YneA is a Bacillus velezensis protein that suppresses cell division.

Target sequence: MAKESIIFVGLFTAILSAAILLVSCAGNDQSLSQYVKIKVQDGDTLWSLADHVAEKKHINKEDFIEWVTENNHLQTADIKPGDELILPVKKKHPAVYQLAIVN

Starting nanobody sequence: EVQLVESGGGLVQPGGSLTLSCAASGSSISKYIVAWYRQAPGKKRELVAGITRRSIPYYMDSVKGRFTISRDNAKNSVYLQMNSLRAEDTAVYYCAASRMSDGGKRYWGQGTLVTVSS

Folding the sequences together gives this model.
């Protein structure tokens, strides 16, 4: 095979593998498009986000945290500034205006 | 349908340790999110620590590094290891279980008293 063909096959395989991992990590995210995505800011924790959102939505904090860890495929509860998280909040919900929304 | 019983509370000096247990019956605890709450006299009940069904722990800031939540599905139990106890940790501690398939209903234990005093 020509060098260019081997390079394209290698790149396609790597891209396909990364896409499969992203889909697997994202889970069933087709239903997630209706939910807000935020960028984590300095000082945000899953706990502080749960306090802010759960109080407004009448949702248990532990259910909020469970939902976020499951649907963002988190391995720990530690989040860092710059991380993007999908939250169980509809895009037009009033609490959204207090969050750092992306998209 | 799940029933919870807390145990392990007591009187301890500042800097001491206690292990709280939350024993489940009537259903497998593995199906549930489990959390520990506490309520000090004259204060609202507050979430202290929780553990997801995938065993991801999380904590309020004031107990992080001192408390450890764990689950043992084989013993149908959840534990809260409390180290470096302070007077402000004095409260009745409750375990709560919930899951989304029950509409988010919380199942509460009866509570166990922890007193941290000289």
């Amino acid at each position: 095979m020509a060098k260019e063909s081997i390079i394209f096959v290698g790149l396609f395989t790597a891209i396909l593998s990364a896409a499969i991992l992203l889909v697997s990590c994202a889970g069933n995210d087709q239903s997630l498009s209706q939910y807000v995505k935020i960028k984590v800011q300095d000082g945000d924790t899953l706990w502080s986000l749960a306090d802010h959102v759960a109080e407004k939505k009448h949702i248990n904090k532990e259910d909020f945290i469970e939902w976020v860890t499951e649907n963002n495929h988190l391995q720990t509860a530690d989040i860092k500034p710059g991380d993007e998280l999908i939250l169980p909040v509809k895009k037009k919900h009033p609490a959204v205006y207090q969050l750092a929304i992306v998209n | 349908e799940v029933q919870l019983v807390e145990s392990g509370g007591g009187l301890v000096q500042p800097g001491g340790s206690l292990t709280l247990s939350c024993a489940a019956s009537g259903s497998s605890i593995s199906k549930y999110i489990v959390a520990w709450y506490r309520q000090a006299p004259g204060k609202k009940r507050e979430l202290v620590a929780g553990i997801t069904r995938r065993s991801i722990p999380y904590y309020m800031d004031s107990v992080k590094g001192r408390f450890t939540i764990s689950r043992d599905n084989a013993k149908n139990s959840v534990y809260l290891q409390m180290n470096s106890l302070r007077a402000e940790d004095t409260a009745v501690y409750y375990c709560a279980a919930s899951r989304m398939s029950d509409g988010g209903k919380r199942y509460w234990g009866q509570g166990t008293l922890v007193t941290v005093s000289s």

The site on YneA centred on a helix bearing acidic Glu62, Asp63, Glu66 and Glu70 alongside hydrophobic Ile65 and Trp67, with Trp47 and two flanking loops nearby. Numbering runs sequentially along each chain, not by an antibody scheme.

All structures and binding effects here were computed, not measured. Each trial modified the best design so far, called the reference.

## Trial 1: positions 53, 58 and 104

The binder received threonine in place of Arg53, phenylalanine in place of Tyr58 and methionine in place of Gly104. On the target, the arginine had formed a salt bridge with Glu66, the tyrosine had touched Trp47, Glu62 and Ile65, and the glycine had made a backbone hydrogen bond to Asn60.

Together, the mutations strengthened the predicted association, and this design became the reference. Thr53 hydrogen-bonded to target Glu66, Phe58 kept only target Ile65, and Met104 added packing against target His58 and Ile59. Covering more surface may have helped, though no mutation was tested alone.

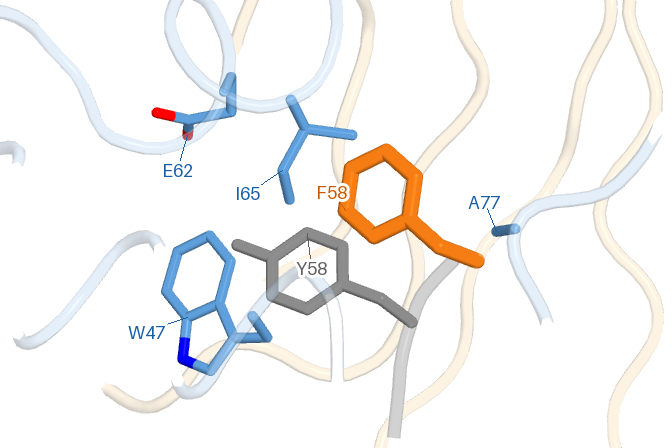
Phenylalanine in place of Tyr58 near target Trp47, Glu62 and Ile65, with the old side chain gray, the new one orange and target residues blue. Throughout, dashed lines are the polar contacts of just the one model drawn; the text follows the consensus of the predictions, so the two can differ.

## Trial 2: positions 31 and 33

Threonine went in place of Lys31, which had no lasting contact, and proline in place of Ile33, which had rested against target Glu62, Asp63 and Glu66.

The modelled interface was likely a little better, and both mutations were kept. Thr31 stayed out of steady contact, and Pro33 touched only target Glu66. The binder's Phe58 now reached target Trp47 and Glu62, so the benefit may have been indirect.

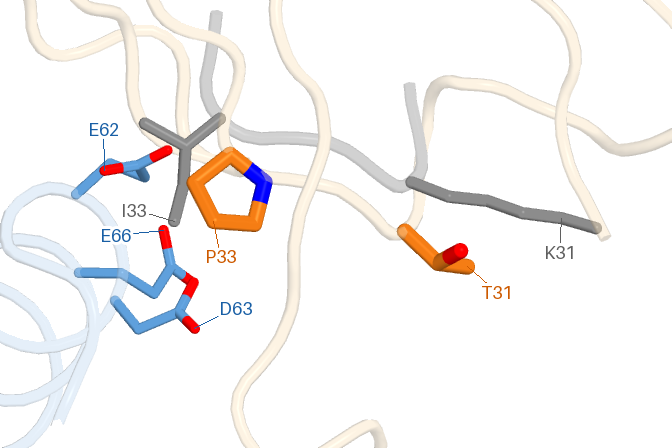
Proline in place of Ile33 and threonine in place of Lys31, with target Glu62, Asp63 and Glu66.

## Trial 3: positions 53 and 57

This trial put lysine in place of Thr53, a hydrogen-bond partner of target Glu66, and phenylalanine in place of Pro57, which had grazed target Ala77.

By the model's reckoning, the variant was a weaker binder, and it was dropped. Lys53 formed a salt bridge with target Glu66, while Phe57 remained peripheral. The contacts do not explain the decline, though losing proline may have loosened the loop.

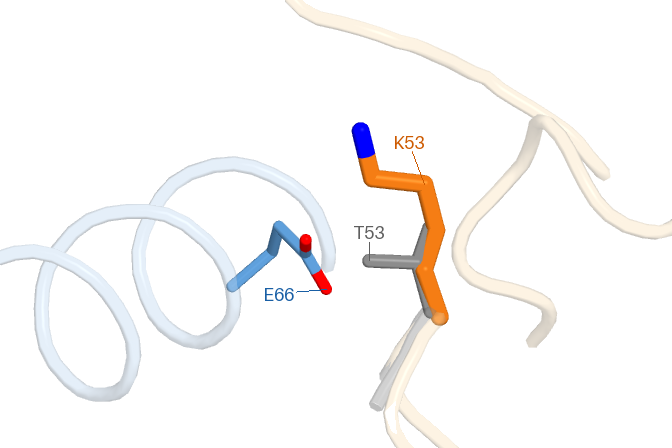
Lysine in place of Thr53, beside target Glu66.

## Trial 4: positions 54, 100 and 104

The mutations were lysine in place of Arg54, phenylalanine in place of Met100 and glycine in place of Met104. The old residues had engaged, respectively, the target's Glu70, its Asp63 and Trp67, and its His58 to Asn60 loop.

This design was expected to bind less tightly, so the reference stood. Lys54 kept the salt bridge and Phe100 added target Ile59, but Gly104 retained only the backbone bond to target Asn60. Either the lost packing or lysine's shorter reach could have been responsible.

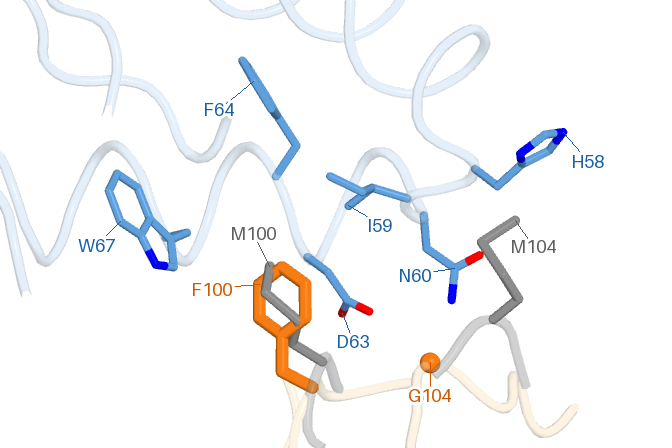
Phenylalanine in place of Met100 and glycine in place of Met104, near target His58, Ile59 and Trp67.

## Trial 5: positions 33, 59 and 104

Asparagine went in place of Pro33, and leucine in place of both Tyr59 and Met104. On the target, the proline had touched Glu66, the tyrosine had brushed Trp47, and the methionine had covered His58 and Ile59.

The predicted association weakened, and nothing was kept. Asn33 hydrogen-bonded to target Asp63 and Glu66, Leu59 made a backbone bond to target Trp47, and Leu104 preserved methionine's contacts. However, binder Thr53 lost its backbone bond and binder Ile56 some packing, which perhaps outweighed those gains.

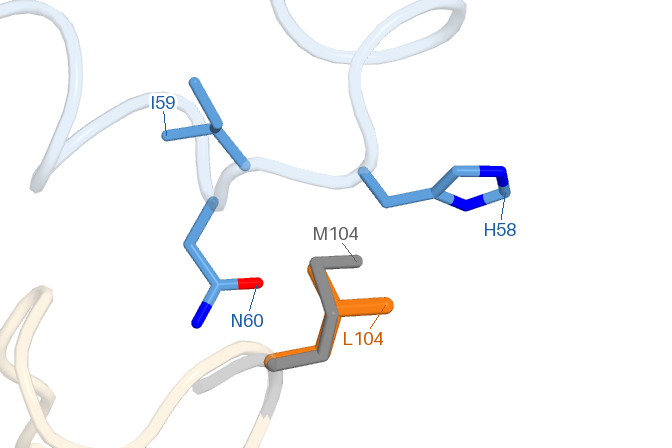
Leucine in place of Met104, with target His58, Ile59 and Asn60.

## Trial 6: positions 33, 58 and 106

The binder took glutamine in place of Pro33, tyrosine in place of Phe58 and threonine in place of Arg106. On the target, the proline had met Glu66, the phenylalanine Trp47, Glu62 and Ile65, and the arginine Asn60 and Glu62.

The computed interface was likely slightly worse, leaving the reference unchanged. Gln33 touched target Glu62, Tyr58 kept only target Ile65, and Thr106 still hydrogen-bonded to target Asn60 but lacked the salt bridge to Glu62. Reduced packing and the missing charge pair were both plausible costs.

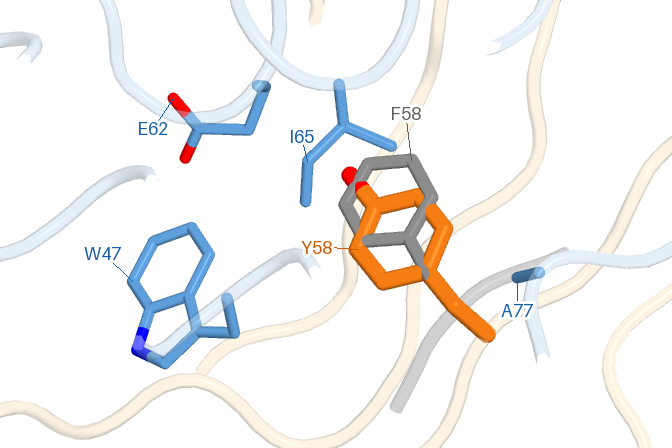
Tyrosine in place of Phe58, near target Trp47, Glu62 and Ile65.

## Trial 7: positions 100 and 104

Phenylalanine in place of Met100 and glycine in place of Met104 returned as a pair. The first methionine had lain against target Asp63 and Trp67, the second against target His58 and Ile59.

The model rated this about as good a binder as the reference, which stayed. Phe100 gained target Ile59 while Gly104 gave up packing, possibly an even trade. Trial 4 differed only by also carrying Lys54, suggesting that lysine was a liability in that setting.

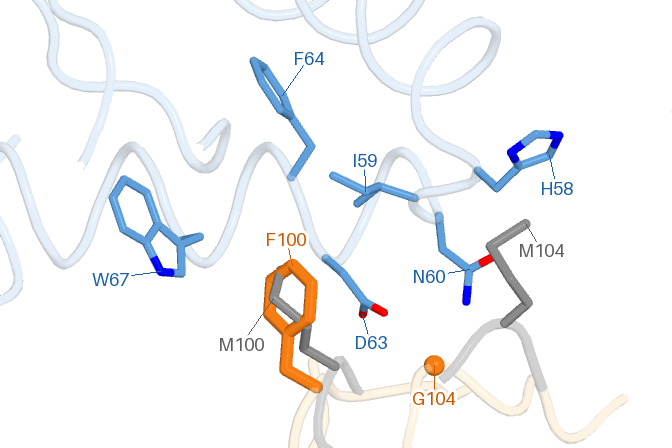
Phenylalanine in place of Met100 and glycine in place of Met104, with target Ile59, Asn60, Asp63 and Trp67.

## Trial 8: positions 33, 54 and 100

Valine went in place of Pro33, lysine in place of Arg54 and phenylalanine in place of Met100. The old target partners were Glu66 for proline, Glu70 for arginine, and Asp63 and Trp67 for methionine.

The design was expected to bind slightly more tightly and became the reference. Val33 touched target Glu62 and Glu66, Lys54 held the salt bridge, and Phe100 added target Ile59 and Pro88. With binder Met104 still present, the broader nonpolar packing may have offset any cost of lysine.

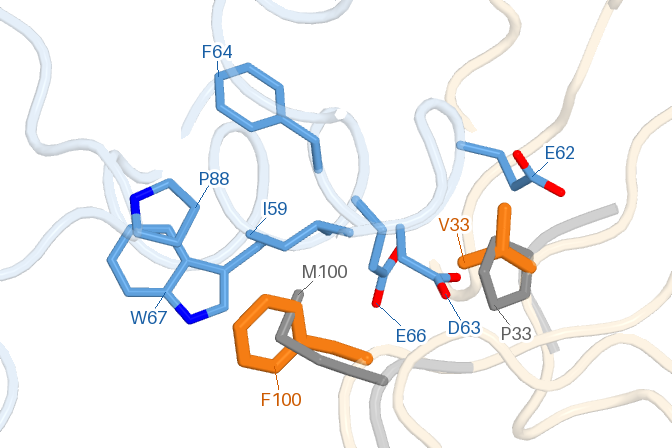
Phenylalanine in place of Met100 and valine in place of Pro33, with target Ile59, Glu62, Glu66, Trp67 and Pro88.

## Trial 9: positions 53, 58 and 100

This trial put tyrosine in place of Thr53, asparagine in place of Phe58 and tryptophan in place of Phe100. The threonine had bonded to target Glu66, and the two rings had covered patches around target Trp47 and Trp67.

The predicted association weakened greatly, and the variant was discarded. The model could not place the binder reliably, so no new contacts could be trusted. Crowding from two larger residues, or the loss of the ring at binder position 58, may have spoiled the fit.

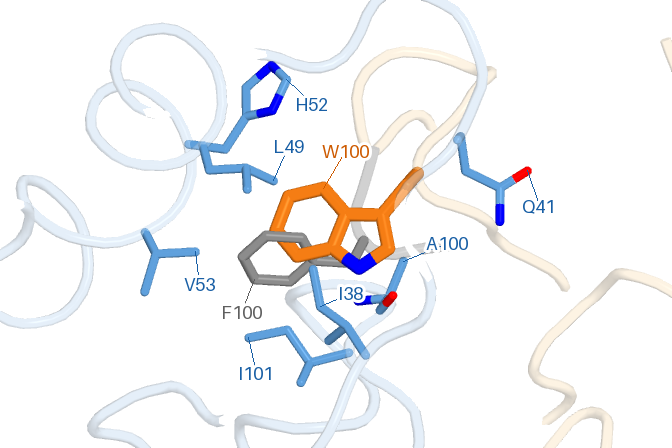
Tryptophan in place of Phe100, with the previous binder overlaid on the new pose and target Ile38, Leu49 and His52 among the residues drawn.

## Trial 10: positions 54, 100 and 104

Arginine went in place of Lys54, isoleucine in place of Phe100 and glycine in place of Met104. On the target, the lysine had paired with Glu70, the phenylalanine had spanned Ile59, Asp63, Trp67 and Pro88, and the methionine had covered His58 and Ile59.

The modelled interface was likely about equal, and the reference was retained. Ile100 kept only target Asp63 and Trp67, and Gly104 only its backbone bond. Arg54 kept the salt bridge and added hydrogen bonds to the backbone of target Thr69 and Leu74, perhaps compensating.

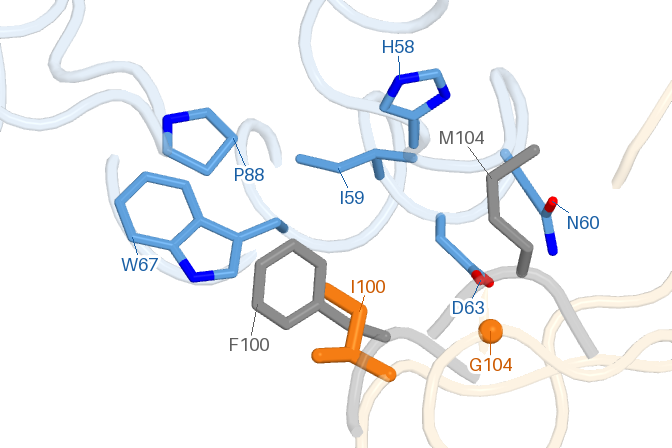
Isoleucine in place of Phe100 and glycine in place of Met104, near target His58, Ile59, Trp67 and Pro88.

## Trial 11: positions 54, 99 and 105

The binder received tyrosine in place of Lys54, asparagine in place of Arg99 and aspartate in place of Lys105. These had supplied a salt bridge to target Glu70, a backbone bond to target Asp63 and a glancing contact with target Asn60.

The model judged this a weaker binder, and it was set aside. All three new residues only skimmed the target, and binder Val33 and Phe100 lost some packing. Removing positive charges while adding a negative one probably suited the acidic helix poorly.

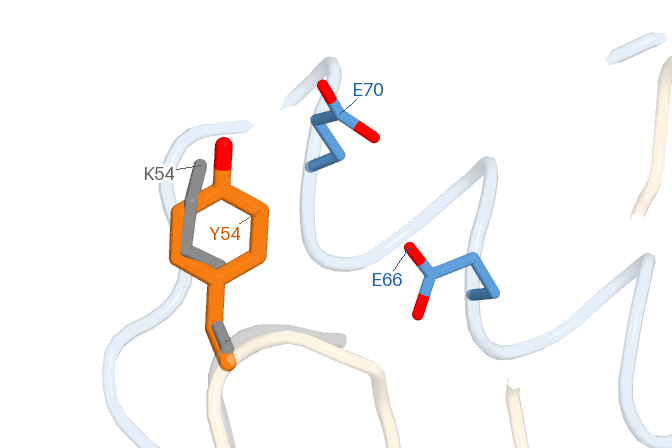
Tyrosine in place of Lys54, with target Glu66 and Glu70.

## Trial 12: positions 56, 104 and 105

Tyrosine went in place of Ile56, glutamate in place of Met104 and serine in place of Lys105. On the target, the isoleucine had nestled against Thr69 and Gln75 to Ala77, the methionine had covered His58 and Ile59, and the lysine had brushed Asn60.

The variant was expected to bind less tightly and was not kept. Glu104 hydrogen-bonded to target His58 and Ser105 made a backbone bond to target Asn60, but Tyr56 merely grazed target Gln75, and binder Lys54 lost its salt bridge. Tyrosine may have been too bulky for isoleucine's niche.

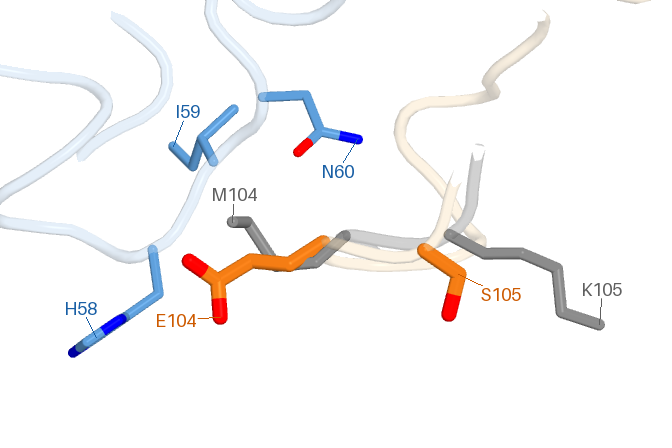
Glutamate in place of Met104 and serine in place of Lys105, beside target His58, Ile59 and Asn60.

## Trial 13: positions 33 and 58

Proline went in place of Val33, which had touched target Glu62 and Glu66, and glutamine in place of Phe58, which had leaned on target Trp47, Glu62 and Ile65.

The predicted association weakened sharply, so the reference held. Pro33 kept valine's contacts, and Gln58 touched target Leu46, Trp47, Ile65 and Ala77. Since proline had been tolerated earlier, the likelier cause was a polar amide replacing a ring among hydrophobic neighbours.

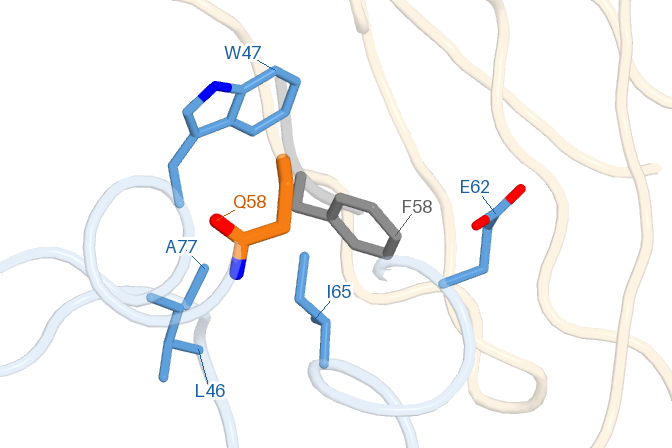
Glutamine in place of Phe58, with target Leu46, Trp47, Glu62, Ile65 and Ala77.

## Trial 14: positions 56, 104 and 106

The mutations were arginine in place of Ile56, serine in place of Met104 and glycine in place of Arg106. The isoleucine and methionine had packed against the target's flanking loops, while Arg106 had held target Asn60 and Glu62.

The computed interface was likely far worse, and the variant was rejected. No dependable binding arrangement emerged, perhaps because three anchoring side chains were replaced at once.

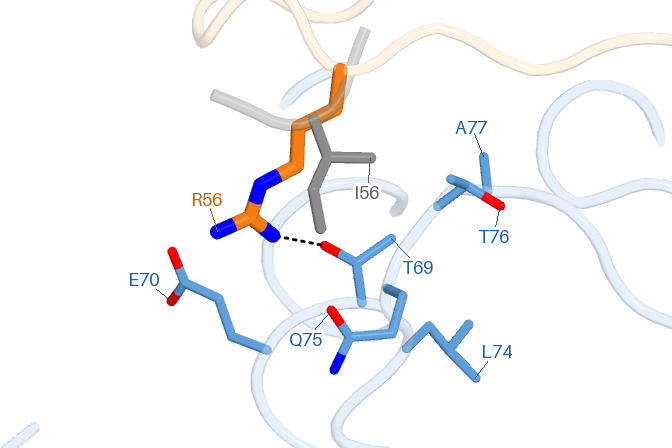
Arginine in place of Ile56, with target Thr69, Glu70 and Leu74 to Ala77.

## What the predictions favor

The best design came from trial 8 and was predicted to bind far better than the start, with a confidently modelled interface. It carried forward Thr31, Val33, Thr53, Lys54, Phe58, Phe100 and Met104.

Final sequence: EVQLVESGGGLVQPGGSLTLSCAASGSSISTYVVAWYRQAPGKKRELVAGITTKSIPFYMDSVKGRFTISRDNAKNSVYLQMNSLRAEDTAVYYCAASRFSDGMKRYWGQGTLVTVSS

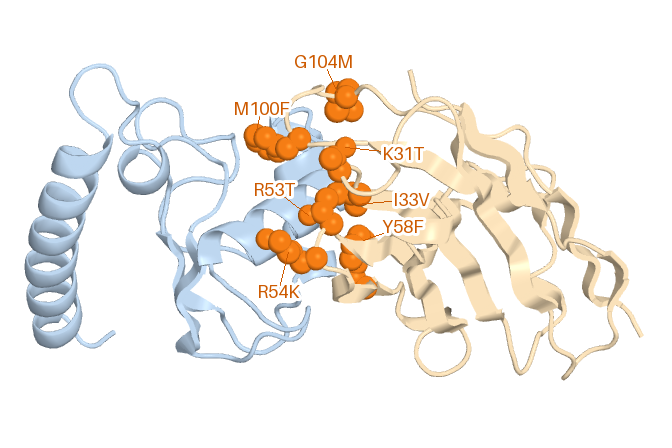
The final complex, with the target pale blue, the binder pale orange and side chains that differ from the start as orange spheres.

Because mutations came in groups, individual preferences remain inferences. The predictions favor hydrophobic binder residues around the helix: phenylalanine at 58 against target Trp47 and Ile65, isoleucine at 56 against the target's Gln75 to Ala77 loop, and a compact residue such as valine at 33. Binder Phe100 and Met104 extend the packing to target Trp67, Ile59 and His58, although smaller residues there were tolerated alongside Arg54.

For the target's acidic residues, they favor binder threonine at 53 facing Glu66, lysine or arginine at 54 facing Glu70, and arginine at 106 facing Glu62, supported by the binder's unchanged Tyr37. They argue against polar amides at 58, bulky replacements at 56, stripping away positive charge, and giving up close packing for extra hydrogen bonds.